How does a small protein grip a pair of helices whose exposed face is both greasy and polar? That was the problem posed by this site on MobC, a plasmid mobilization relaxosome protein from Desulfovibrionaceae, where leucines, isoleucines and phenylalanines lie among amides, histidines and glutamates. Every structure and every effect on binding described here was computed, and none was measured.

The target sequence: MKDKREIFRLDEELATCLKERANEKGQNKSALIRDLVKSGLYDLDEPAIEQLKLIFKTLLELKLGFSQIGGNLNQIAYHLNSEGKLVPAELQENHKELQELFAETVGSVDEAFREIRKLI

The starting design, a 77-residue minibinder: MIFKLAKVFIKYLRELAEFDPEMAEVALEIAEEVEEEVEEEEEEEKEKGKSSLEILITFKPVFLRAFRRIFRFIRRR

The binder met the target mainly through its first and third helices. Each variant was built on the working design, the best one so far, and compared with it. Mutations always refer to the binder.

The first was L56P, in helix 3, where the leucine lay against the target's L62 and F66. Predicted binding was essentially unchanged. The proline kept L62 and lost F66, while the binder's L53 settled against target L59. Proline usually disturbs a helix, but may have been tolerable this near the start of one.

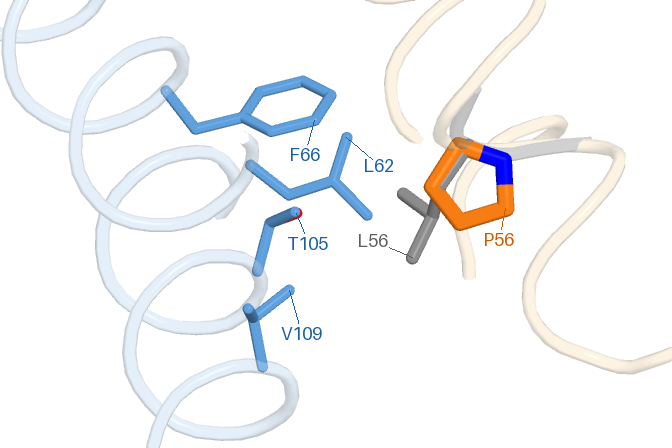
L56P, with the old side chain in gray, the new one in orange, and target residues, including L62 and F66, in blue. The close-ups each come from a single predicted structure, whose polar contacts are dashed; the text counts only contacts that most of the models share.

Y12W changed a helix 1 tyrosine that touched target L73, L91, N94, H95 and L98. The variant came out ahead in the prediction and became the working design. Tryptophan kept L73, H95 and L98, reached I76, and formed a hydrogen bond to H95. Its larger ring probably filled this mostly hydrophobic hollow better while offering an NH to the histidine.

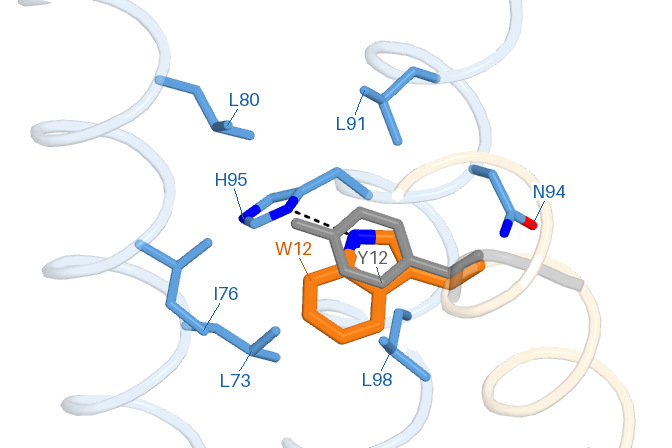
Y12W among target L73, I76, H95 and L98.

L53V shortened a helix 3 leucine that only grazed target I55, L59 and L62. It made no real difference to predicted binding. The valine rested on L59, apparently too peripheral a contact to matter.

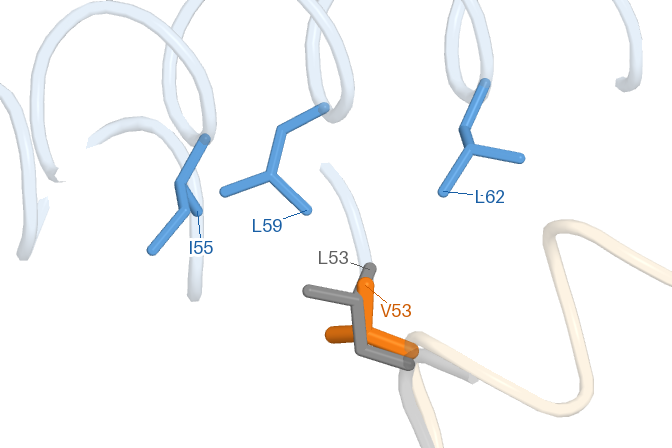
L53V beside target I55, L59 and L62.

Farther along that helix, F71H replaced a ring lying on target N72, Q75 and I76. The prediction put the two designs level. Histidine kept those neighbors and added hydrogen bonds to Q75 and the backbone of N72. New hydrogen bonds must pay for the water they displace, which may be why they brought no gain.

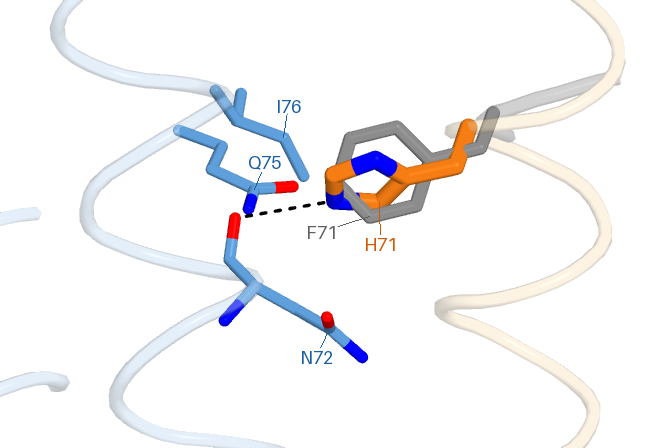
F71H with target N72, Q75 and I76.

V8I enlarged a helix 1 valine that met target E97, L98 and L101. Predicted binding held steady. Isoleucine touched the same residues, so the extra carbon seemed to find nothing new.

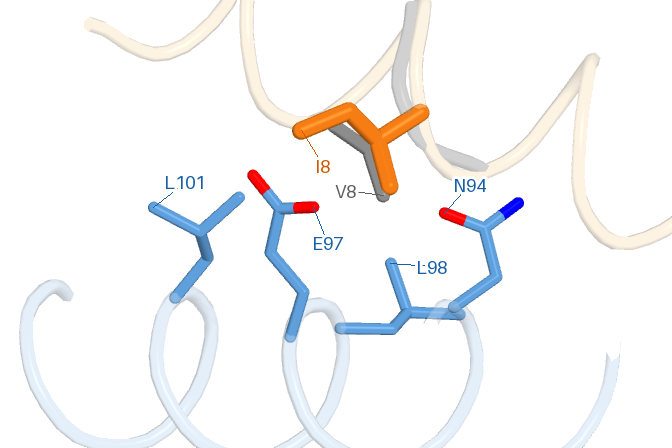
V8I facing target E97, L98 and L101.

L64A trimmed a helix 3 leucine resting on target I69. This was about as good a predicted binder as the working design. Alanine hardly reached I69, and the binder's F63 also lost touch with it, while its F67 picked up target F102. The leucine's bulk appeared dispensable.

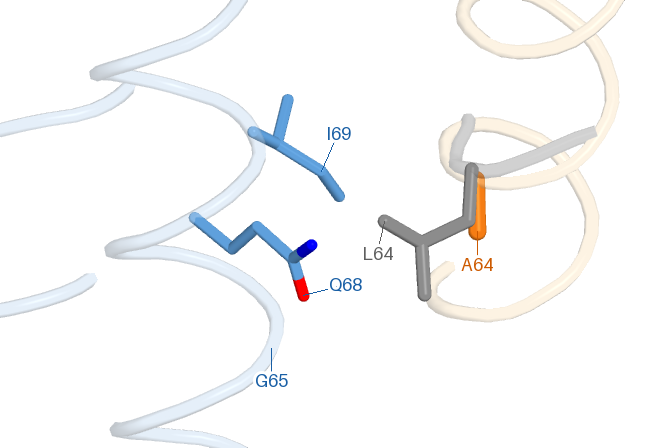
L64A near target G65, Q68 and I69.

In helix 1, L16E swapped out a leucine that sat against target L80. Predicted binding was far weaker, and the variant could not be placed on the target with confidence. There were thus no reliable new contacts to examine, but forcing a carboxylate against a hydrophobic surface was a likely cause.

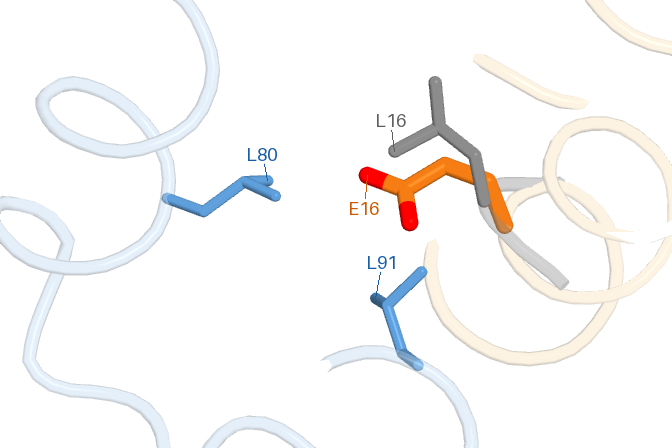
L16E laid onto the working design's pose, with target L80 and L91.

M1I altered the binder's N-terminal residue, which lay on target E104 and T105. It came out behind in the prediction. Isoleucine held on to E104 but lost T105, perhaps because a short, branched side chain could not follow the surface as flexible methionine did.

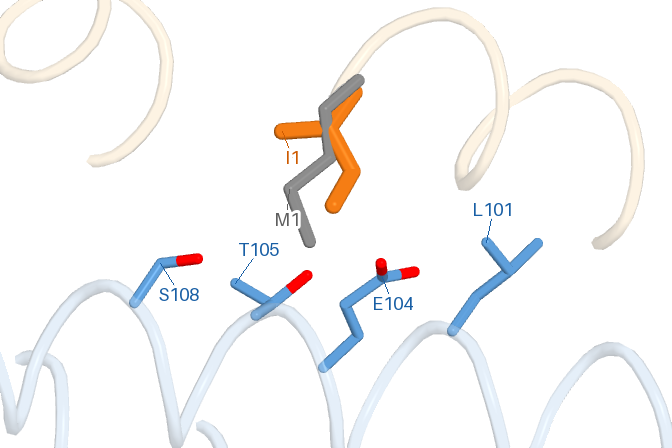
M1I next to target E104 and T105.

V8R put a charge in place of the valine touching target E97, L98 and L101. Predicted binding barely moved. Arginine made a salt bridge with E97 and a hydrogen bond to N94 while still contacting both leucines. Its carbon stem probably stood in for valine, and its polar links added no net benefit.

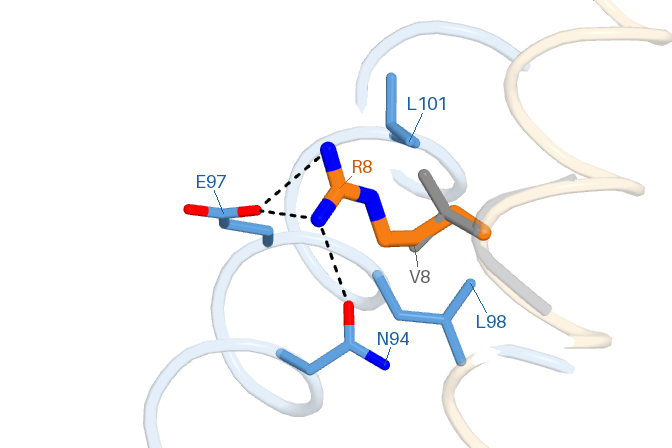
V8R with target N94, E97, L98 and L101.

E15K reversed a charge in helix 1. The glutamate touched target E90, L91 and N94, hydrogen bonding to N94 but sitting close to the like charge of E90. The variant was neither a better nor a poorer predicted binder. Lysine formed a salt bridge with E90 but gave up L91 and N94, although the binder's W12 gained a backbone hydrogen bond to N94. The gains and losses may have canceled.

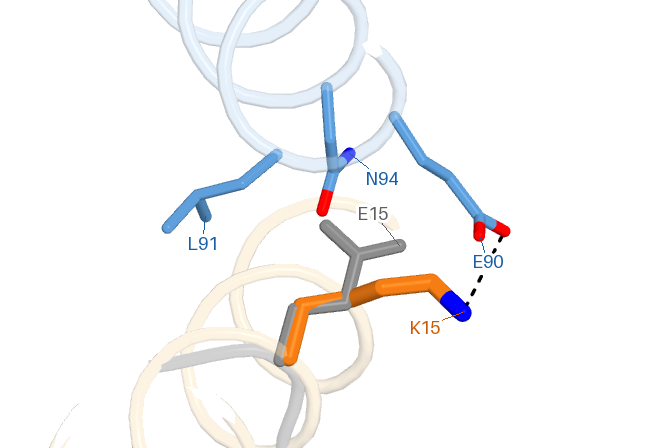
E15K beside target E90, L91 and N94.

I74V removed a carbon from an isoleucine that met target H79, late in helix 3. Predicted binding was weaker. Valine still touched H79, but elsewhere the binder's E15, I57 and F67 lost their packing against target N94, L62 and N72, respectively. The shorter side chain may have let the binder seat a little differently.

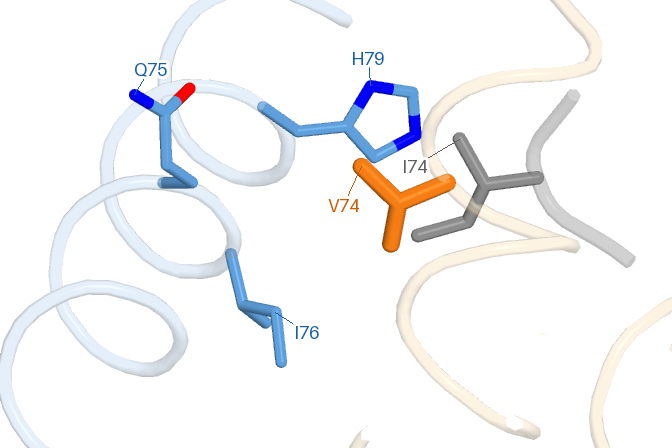
I74V near target Q75, I76 and H79.

F63S took away a helix 3 ring that contacted target F66, I69 and F102. The prediction was much the same as before. Serine only brushed those residues, but the binder's F59 took up contact with F66 and its K11 formed a salt bridge with target E90, which may have compensated.

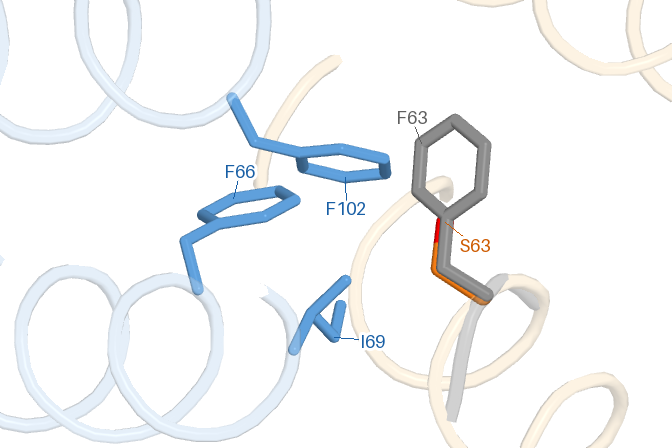
F63S opposite target F66, I69 and F102.

K60I replaced a helix 3 lysine lying along target L62 and F66. The result was a much poorer predicted binder. Isoleucine touched both, while the binder's I2 and F63 lost some of their packing. Similar losses had been tolerated with F63S, so the contacts did not explain a drop this large. Possibly the spot suited a long, flexible chain better than a branched one.

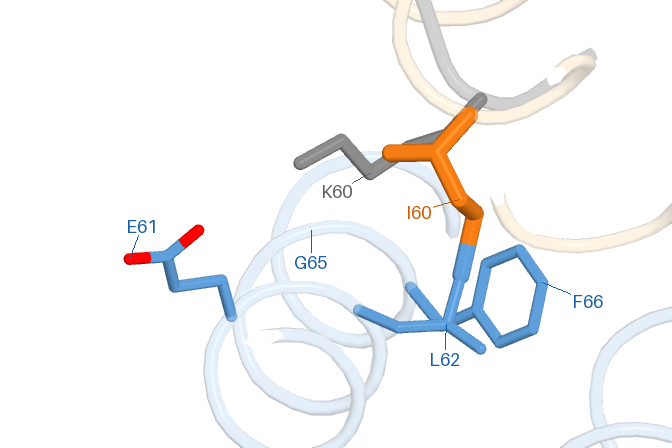
K60I with target L62, G65 and F66.

F67W enlarged a helix 3 ring nestled among target I69, N72, L73 and I76. Here predicted binding weakened. Tryptophan had the same partners, leaving no obvious explanation in the contacts, though the space may already have been full.

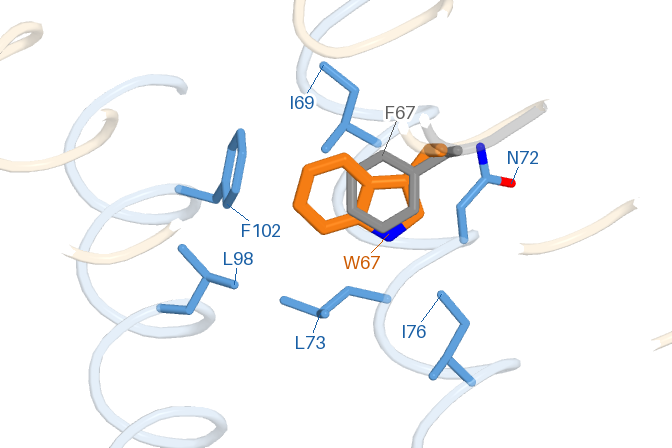
F67W among target I69, N72, L73 and I76.

I70P substituted a helix 3 isoleucine that leaned on target I76. The variant fell far behind in the prediction. Proline made no lasting contact with the target, and binder residues as distant as I2, L16 and L56 lost contacts too. Lacking a backbone NH, it probably distorted the helix in the midst of its binding stretch.

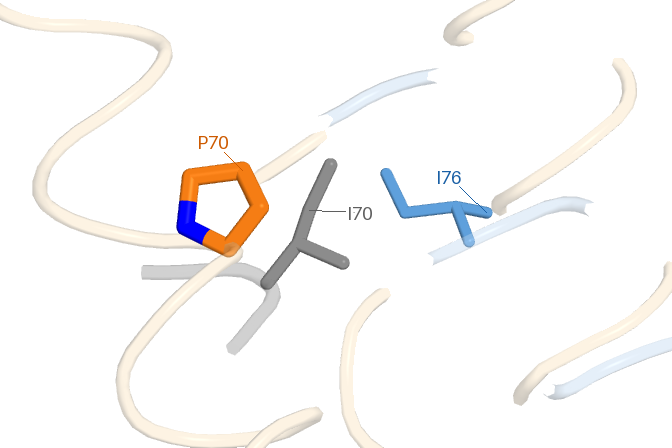
I70P beside target I76.

E15S shrank the glutamate that touched target E90, L91 and N94. Predicted binding was stronger, and this became the working design. Serine kept L91 and the hydrogen bond to N94. The binder's K11 also gained a salt bridge with target E97 and its L16 reached L91, although its E18 now sat near the like charge of E90. Since lysine had removed the same negative charge without benefit, the gain likely also depended on a small side chain that preserved the link to N94.

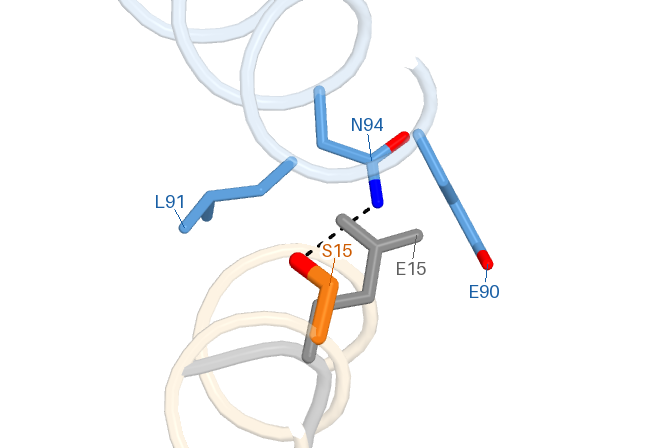
E15S with target E90, L91 and N94.

P61K replaced a helix 3 proline that had no consistent contact with the target. It proved a better predicted binder and was carried forward. The lysine made no regular contact either, but the binder's L53 now met target T58 and its L64 reached Q68. The effect was presumably indirect, with a more regular helix presenting its binding face better.

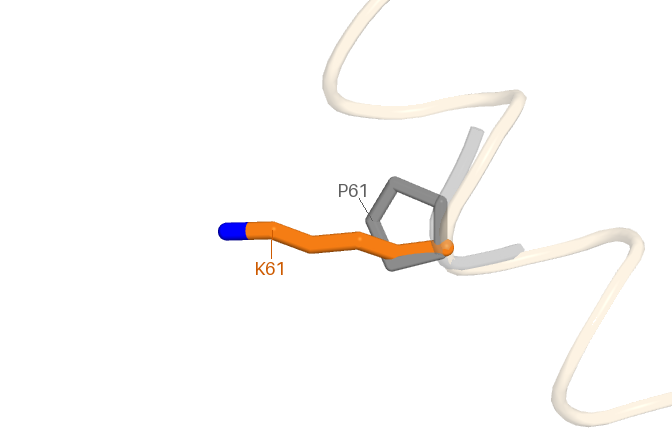
P61K, with no target residue close enough to be drawn.

W12E exchanged the tryptophan that touched target L73, I76, N94, H95 and L98 and hydrogen bonded to H95. Predicted binding became much weaker. Glutamate hydrogen bonded to both the side chain and backbone of H95 and kept L98, but lost L73, I76 and N94. Polar bonds apparently could not make up for emptying the hollow and placing a charge in it.

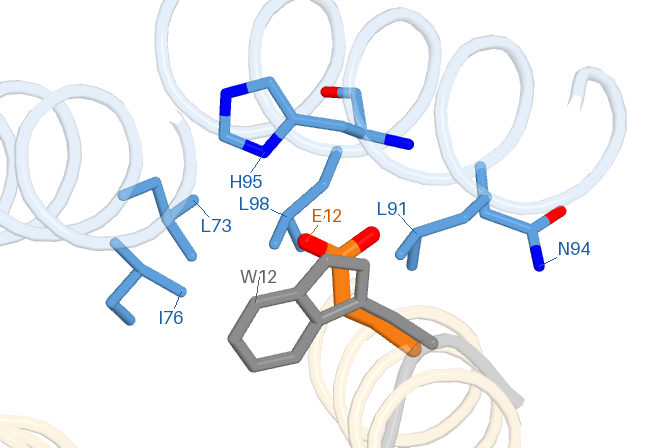
W12E amid target L73, I76, H95 and L98.

W12M put a flexible hydrophobic chain in place of that tryptophan, with its packing from target L73 to L98 and its bond to H95. It came out far behind in the prediction. Methionine touched L91, N94 and L98 but missed L73, I76 and H95. Hydrophobicity alone seemed insufficient, and of the residues tried here, only tryptophan combined reach to I76 with a hydrogen bond to H95.

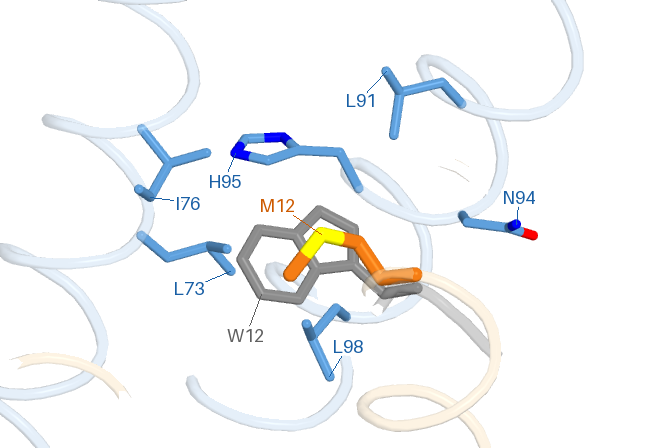
W12M with target L73, I76, L91, N94, H95 and L98.

The best design overall carried Y12W/E15S/P61K. It was a far better predicted binder than the starting design, and its interface was modeled with confidence.

The final sequence: MIFKLAKVFIKWLRSLAEFDPEMAEVALEIAEEVEEEVEEEEEEEKEKGKSSLEILITFKKVFLRAFRRIFRFIRRR

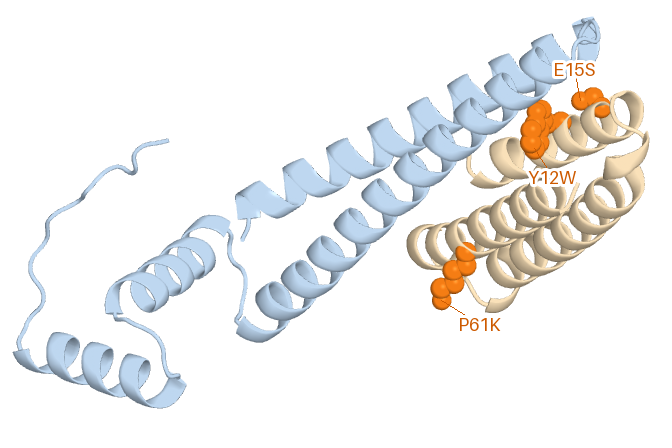
The final complex, with the target in pale blue, the binder in pale orange, and side chains that differ from the start as orange spheres.

For this target, the predictions favored a large aromatic hydrogen bond donor at binder position 12, spanning target L73, I76, H95 and L98. Next to it, they favored a small polar residue at 15 for target N94, and leucine over glutamate at 16, against target L80 and L91. At the N-terminus, methionine was preferred to isoleucine.

On helix 3, they favored keeping lysine at 60 over target L62 and F66, phenylalanine at 67 among target I69, L73 and I76, and isoleucines at 70 and 74 against target I76 and H79. Binder positions 8, 53, 56, 63, 64 and 71 tolerated the substitutions tried, and added salt bridges or hydrogen bonds did not by themselves assure a gain. The predictions argued against negative charge at 12 or 16, branching at 60, extra bulk at 67, a shorter side chain at 74, and proline in the body of helix 3, even at a position that did not touch the target.